User: The target is the pyruvoyl-dependent arginine decarboxylase AaxB from Chloroflexota.

Target sequence: MFQPKYACLVTGASEGETELNAFDNALLEAGIGDINLIKASSIMPPEVEVVQELGTLGKGAFLPVVYTAVSSKQRGDILVAAIGYGRSDDGFGVIMEASDVNRQEEEVRKEVEEKIKFAFARRGIALEEIRVLSKTHKVQECGCVIAACVFY

Starting nanobody, numbered sequentially along the chain: QVQLVESGGGSVQAGGSLRLSCAASGSTSILYLMGWFRQAPGKEREGVAALDTLFGNTYYANSVKGRFTVSLDNAKNTVYLQMNSLKPEDTALYYCAAADIFFRKGALSEKYNYWGQGTQVTVSA

Folding the sequences together gives this model.
Amino acid sequence: MFQPKYACLVTGASEGETELNAFDNALLEAGIGDINLIKASSIMPPEVEVVQELGTLGKGAFLPVVYTAVSSKQRGDILVAAIGYGRSDDGFGVIMEASDVNRQEEEVRKEVEEKIKFAFARRGIALEEIRVLSKTHKVQECGCVIAACVFY
Amino acid sequence: QVQLVESGGGSVQAGGSLRLSCAASGSTSILYLMGWFRQAPGKEREGVAALDTLFGNTYYANSVKGRFTVSLDNAKNTVYLQMNSLKPEDTALYYCAAADIFFRKGALSEKYNYWGQGTQVTVSA
Repeated sequence: MFQPKYACLVTGASEGETELNAFDNALLEAGIGDINLIKASSIMPPEVEVVQELGTLGKGAFLPVVYTAVSSKQRGDILVAAIGYGRSDDGFGVIMEASDVNRQEEEVRKEVEEKIKFAFARRGIALEEIRVLSKTHKVQECGCVIAACVFY
Repeated sequence: QVQLVESGGGSVQAGGSLRLSCAASGSTSILYLMGWFRQAPGKEREGVAALDTLFGNTYYANSVKGRFTVSLDNAKNTVYLQMNSLKPEDTALYYCAAADIFFRKGALSEKYNYWGQGTQVTVSA
């Protein structure tokens, strides 16, 4: 059973020839473009160390990732993605995300904060630690933004 | 990408009052904690008061409870420290600090990642 040692919040944004290429390029900017993403739901394991800088990832590795992405082909669209975690005293917690088009970055960050608060309230646990990371991108021709928490 | 600039320091007689200001600029929307620390000559820097932007709670060192009040003006991105009933023991260099991570336990610890240059407060007997 995979038990990750680390989690890292990352963001990326880019343009591409197609929406899938823009997504691939956004993953490369975020530092996770050369791994296979296994989508994880929303849980922060208690023993995981959250690091500020992404470590070295093996090309082609299969790693769990909580993420959100949004893309657009409309010139001038402002893409926003945000991801955050909340932890209790023992390190257990949740990872929540939000993304949108033409919304204020602050509003999208607040949505992530609210999702975290709701998750802690529902579980009846105290919120001890929170951090949110976000990224915006103005679309030129075909753009994508991603926000992610990668486990490794 | 956050800059903090303190002002309002000075000299005052014991029993007097001063108000410190800390203007924050740059990416201030990412900040979850803003607070005040102080360092007296020959002593370790200590947390004085802090305020979080997530729940709106305030935090105070026992030595200043009832005398000092921390507050935030969101429109100006400015945090204040109102210091009343000042004592000579409050003489120190006062620093504004901010963090882009929230810690409930440890809001007065030195886990802050943005720091101002400090403003001197001197309280004479």

All structures and outcomes here are computed predictions rather than measurements.

What does S29Y+I30T+F102W do in the first trial?

Reply: It is predicted to be beneficial and becomes the parent sequence. In CDR1, S29 only grazes the target, whereas Y29 lies against target E105, E106 and R109 and hydrogen-bonds to E105. T30 touches target R109 as I30 did. In CDR3, W102 keeps the contacts with target strand residues E128, E129 and I130, including a backbone hydrogen bond to I130, and also reaches L127. The larger rings may help by covering more surface, but no substitution can be credited alone.

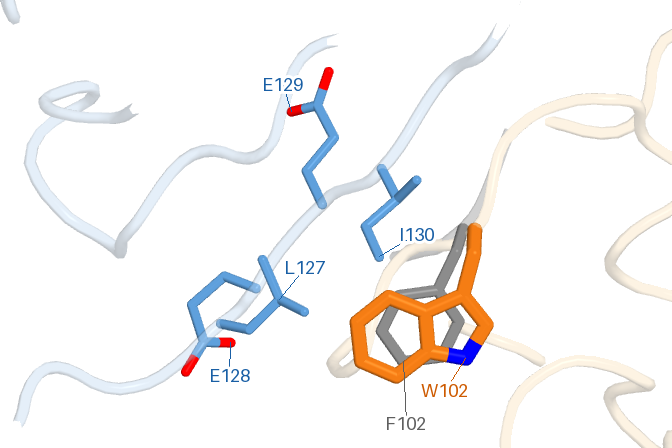
F102W beside target L127, E128, E129 and I130, with the old side chain gray, the new one orange and target residues blue. Each close-up shows one of several predicted models, with close polar atoms joined by dashes; the discussion ignores those that don't recur across predictions.

User: What about I101T?

Reply: The substitution is predicted to be neutral, so the parent sequence stays. Threonine rests on target E129 and R131 just as isoleucine does, suggesting that this charged patch does not require a fully hydrophobic partner.

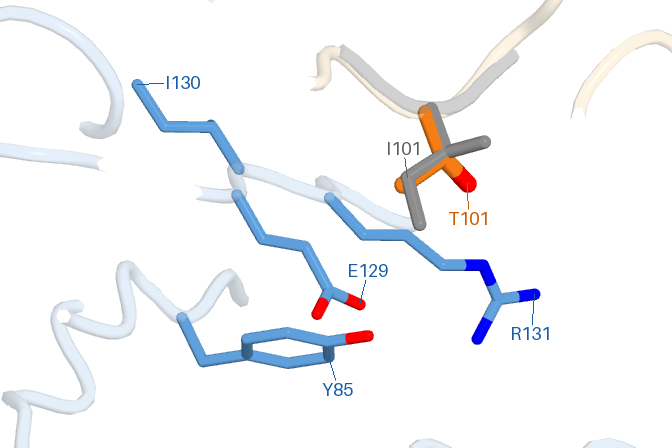
I101T near target Y85, E129, I130 and R131.

User: And L54I, in CDR2?

Reply: The modelled interaction gets weaker. L54 contacts target E113, K117 and I130, while I54 misses I130. CDR1 also rearranges: binder Y29 leaves target E105 and R109 for R131 and L133, and the backbone of binder T28 bonds to R109. Branching closer to the backbone may alter how the nanobody sits. L54 is kept.

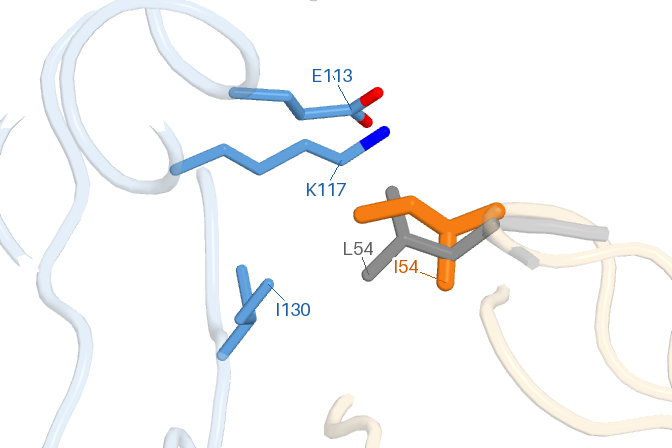
L54I with target E113, K117 and I130.

User: How does W102N+R104K fare?

Reply: It is predicted to be severely damaging and is dropped. In the parent sequence, W102 covers target L127 through I130, and R104 holds target E128 by a salt bridge and a backbone hydrogen bond. The variant cannot be placed reliably, so its contacts are unknown. Losing the large ring is a plausible cause, though this trial cannot separate the substitutions.

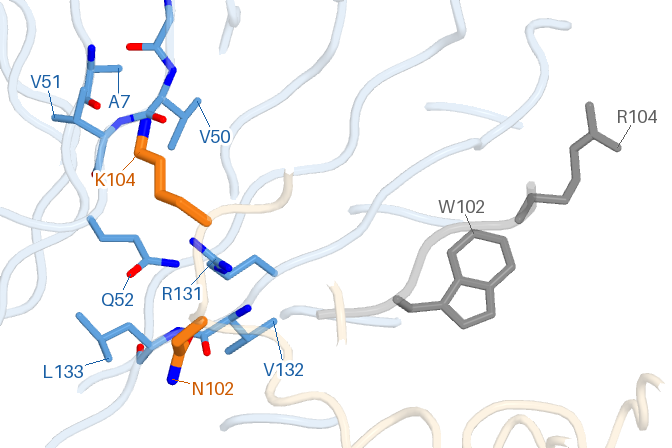
W102N+R104K laid onto the parent sequence's pose, with target residues including Q52, R131, V132 and L133.

User: What happens with Y29F+D100E?

Reply: The modelled interaction gets stronger, and this is the new parent sequence. F29 gives up the hydrogen bond to target E105 but still covers E105, E106 and R109, so the ring seems to matter more than the hydroxyl. D100 skims target R131, and the longer E100 skims I130 too. Binder F55 also gains contact with I130. Which substitution supplies the gain is unresolved.

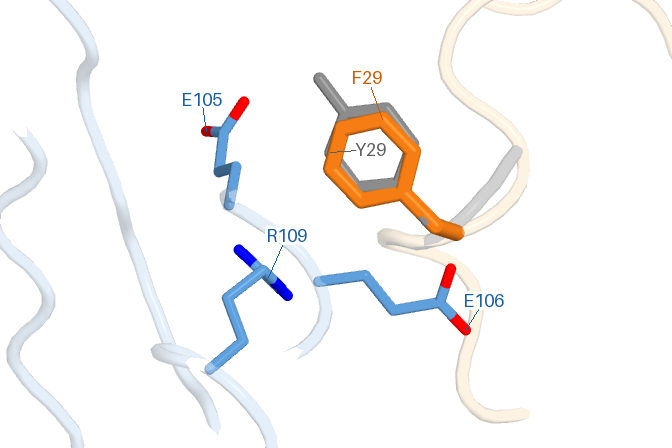
Y29F against target E105, E106 and R109.

User: What is the effect of F55L?

Reply: It is predicted to be deleterious, so F55 stays. The CDR2 ring lies on target K117 and I130, whereas leucine makes no lasting contact. Binder Y32 shifts toward target I130, losing its V132 contact and its hydrogen bond to R109. A flat ring probably suits the hydrocarbon stretch of the lysine better than the shorter leucine does.

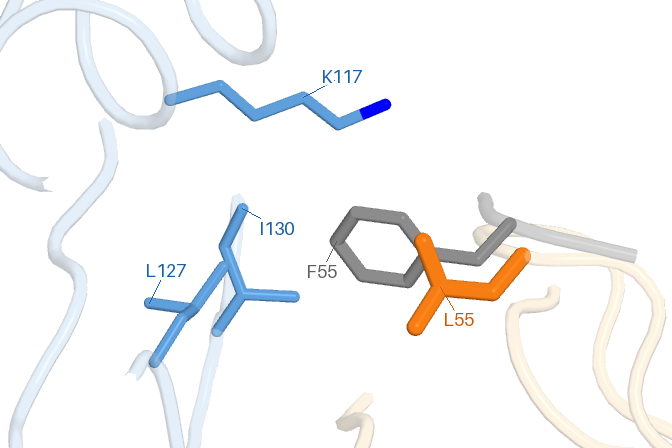
F55L near target K117, L127 and I130.

User: And Y32M+F55V+K105N?

Reply: The modelled interaction gets much weaker, and the parent sequence stands. Y32, in CDR1, hydrogen-bonds to target R109 and E113 and touches V132; M32 meets E113 and I130 without those bonds. V55 hardly reaches target K117. In CDR3, N105 loses the lysine's salt bridge to target D89 and its contacts with E128. All three loops give something up, so the cost may be shared.

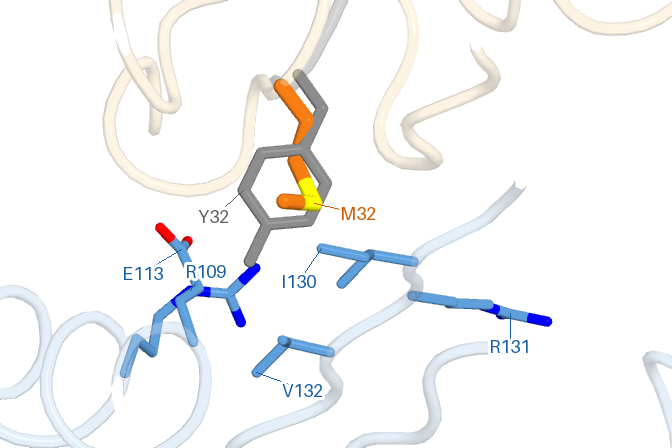
Y32M among target R109, E113, I130 and V132.

User: What does T30Y+E100W do?

Reply: This pair is predicted to be damaging and is not kept. Y30 only brushes target R109, which T30 sits against. W100 adds a glancing contact with target Q52 to the faint ones with I130 and R131. Binder Y32 loses its bond to R109, and binder F55 leaves I130. The added bulk appears to disturb neighbors without finding a snug site.

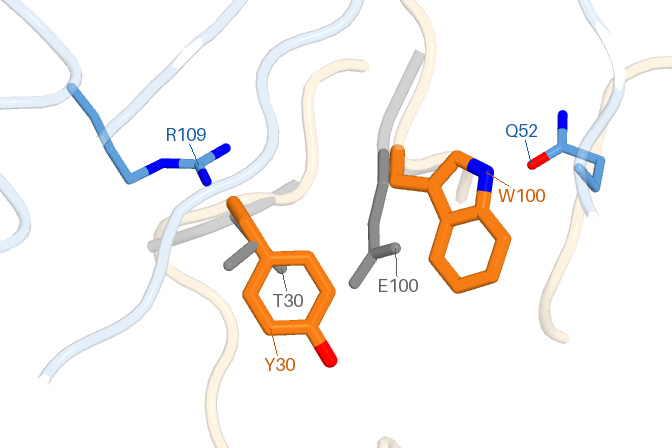
T30Y+E100W with target R109 and Q52.

User: What about A107L, in CDR3?

Reply: It is predicted to be advantageous and joins the parent sequence. Neither alanine nor leucine makes sustained contact with the target. Elsewhere, binder K111 gains a salt bridge to target E129, while binder F55 loses I130. The effect is presumably indirect, perhaps through the shape of CDR3.

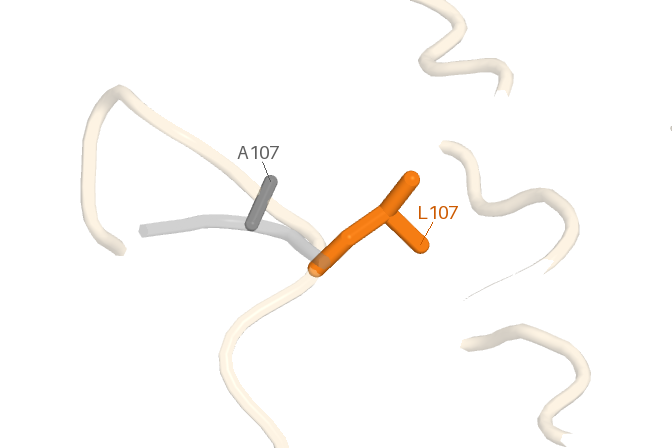
A107L, with no target residue close enough to draw.

User: How does Y32L do?

Reply: The modelled interaction weakens, so Y32 remains. Leucine touches only target I130, giving up V132 and the hydrogen bonds to R109 and E113. A new bond from the binder T30 backbone to R109 does not make up for that. Tyrosine probably fits because it offers a hydroxyl to the charged helix and a ring to the neighboring strand.

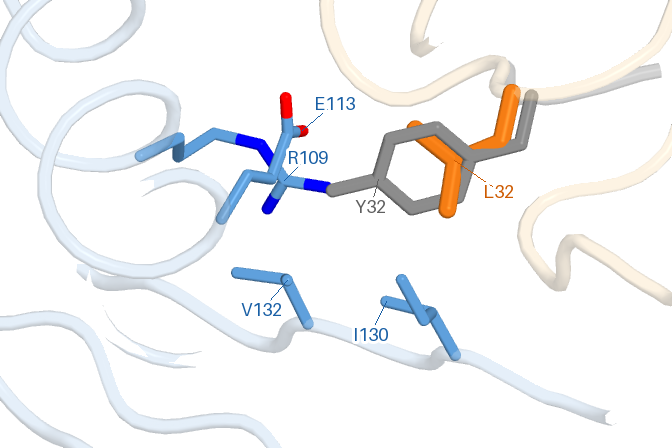
Y32L with target R109, E113, I130 and V132.

User: And Y32V+F55W?

Reply: The prediction is strongly deleterious, and neither is carried forward. V32 makes no hydrogen bonds and scarcely reaches target E113. W55 keeps target K117 and adds L127, but binder K111 loses its salt bridge to E129. Given Y32L, the missing tyrosine is a likely contributor, while the effect of W55 alone is unknown.

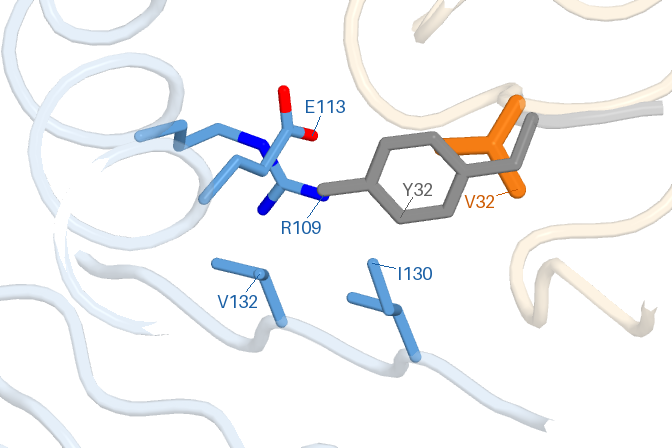
Y32V near target R109, E113, I130 and V132.

User: What comes of T30W+F55D+I101F?

Reply: It is predicted to be deleterious, leaving the parent sequence in place. W30 extends from target R109 to E106, D55 trades ring packing for a salt bridge with target K117, and F101 adds target R131 to E129. Binder E100 also pairs with R131. However, binder F29 loses E105, E106 and R109, possibly crowded out by W30, and that may outweigh the new contacts.

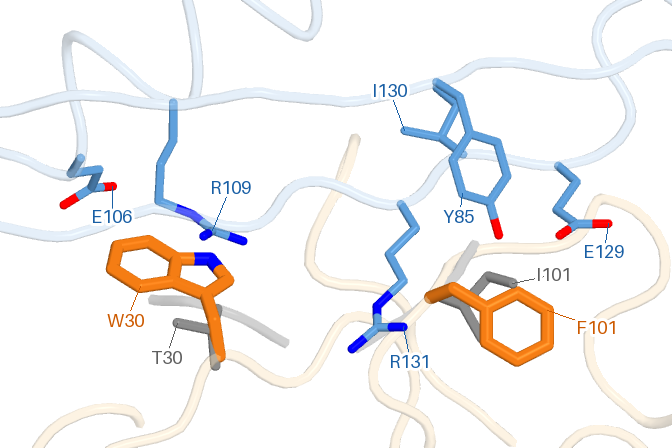
T30W+I101F with target E106, R109, E129 and R131.

User: What about R104K alone?

Reply: It is predicted to be tolerated, with no clear gain, so R104 stays. Lysine preserves the packing, salt bridge and backbone hydrogen bond with target E128, so either positive side chain appears to serve. This points to W102N as the likelier problem in W102N+R104K, although the parent sequence differed then.

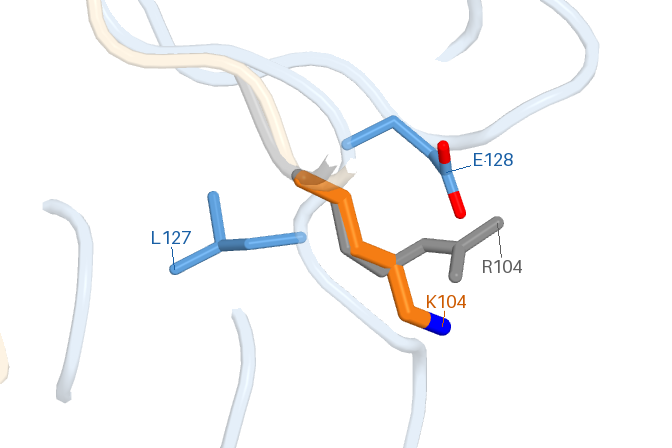
R104K beside target L127 and E128.

User: And Y32V+F55W+I101W?

Reply: The modelled interaction is far weaker than that of the parent sequence, which is retained. Again V32 lacks the tyrosine's bonds to target R109 and E113, and W55 lies on K117 and L127. W101 contacts target R131 instead of E129. The first two substitutions were already very costly together, so this says little about W101 beyond its not rescuing them.

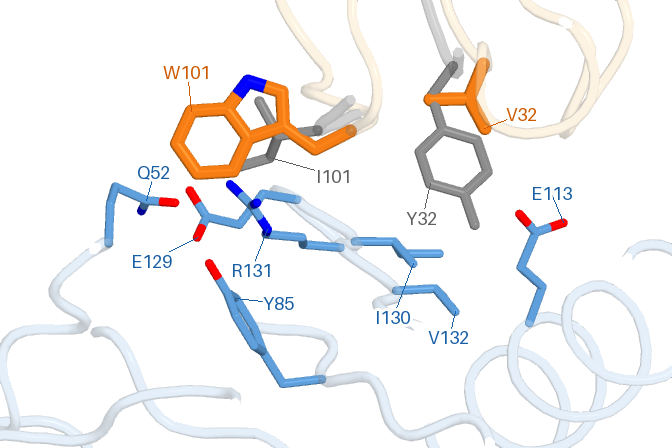
Y32V+I101W with target E113, E129, I130 and R131.

User: How does F55K+I101V turn out?

Reply: It is predicted to be damaging and is set aside. K55 has no stable contact where F55 rested on target K117, perhaps because the like charges repel. V101 keeps target E129 and adds R131, while binder Y32 loses its bond to R109. Since the similarly sized threonine was neutral at binder position 101, F55K is the likelier cause.

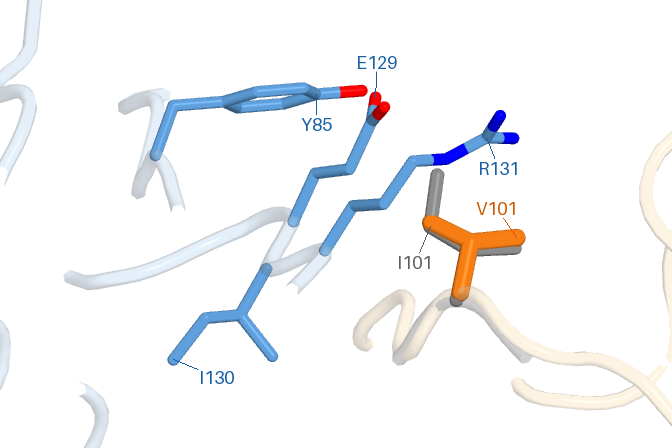
I101V near target Y85, E129, I130 and R131.

User: What does F29Y+Y32W+L54I do?

Reply: The modelled interaction becomes much weaker, so the parent sequence is unchanged. Y29 restores the hydrogen bond to target E105. W32 contacts target E113, I130 and V132 but bonds to neither R109 nor E113, suggesting that a ring alone is insufficient. I54 keeps E113 and I130 this time and touches target K117, but lacks the backbone hydrogen bond L54 makes to it. The individual costs cannot be separated.

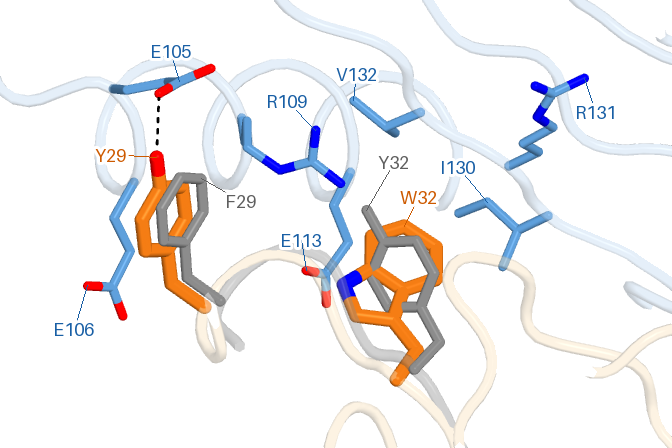
F29Y+Y32W with target E105, E106, R109, E113, I130 and V132.

User: Which design is best overall, and what does this target want?

Reply: The best carries S29F+I30T+D100E+F102W+A107L. It is predicted to bind far better than the starting nanobody, with a confidently modelled interface.

Final sequence: QVQLVESGGGSVQAGGSLRLSCAASGSTFTLYLMGWFRQAPGKEREGVAALDTLFGNTYYANSVKGRFTVSLDNAKNTVYLQMNSLKPEDTALYYCAAAEIWFRKGLLSEKYNYWGQGTQVTVSA

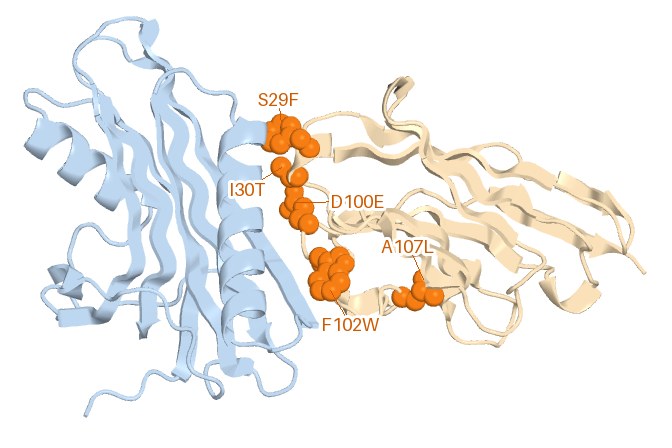
The final complex, with the target pale blue, the binder pale orange and side chains that differ from the start as orange spheres.

The predictions favor a binder that spans a charged helix and the adjacent strand. On the helix, they favor an aromatic ring at binder position 29 over target E105, E106 and R109, a compact residue at 30, and tyrosine at 32 bonding to R109 and E113. Binder L54 and F55 cover the stretch from target E113 to K117.

Along the strand, they favor a large aromatic at binder position 102, backbone hydrogen bonds to target E128 and I130, and positive side chains at binder 104 and 111 facing E128 and E129. Binder position 101 accepts isoleucine or threonine, and leucine at 107 helps without a direct contact.

They disfavor replacing binder Y32, isoleucine at 54 and leucine at 55. Bulky rings at 30, charges at 55 and asparagine at 102 also look unfavorable, though these appear only alongside other substitutions.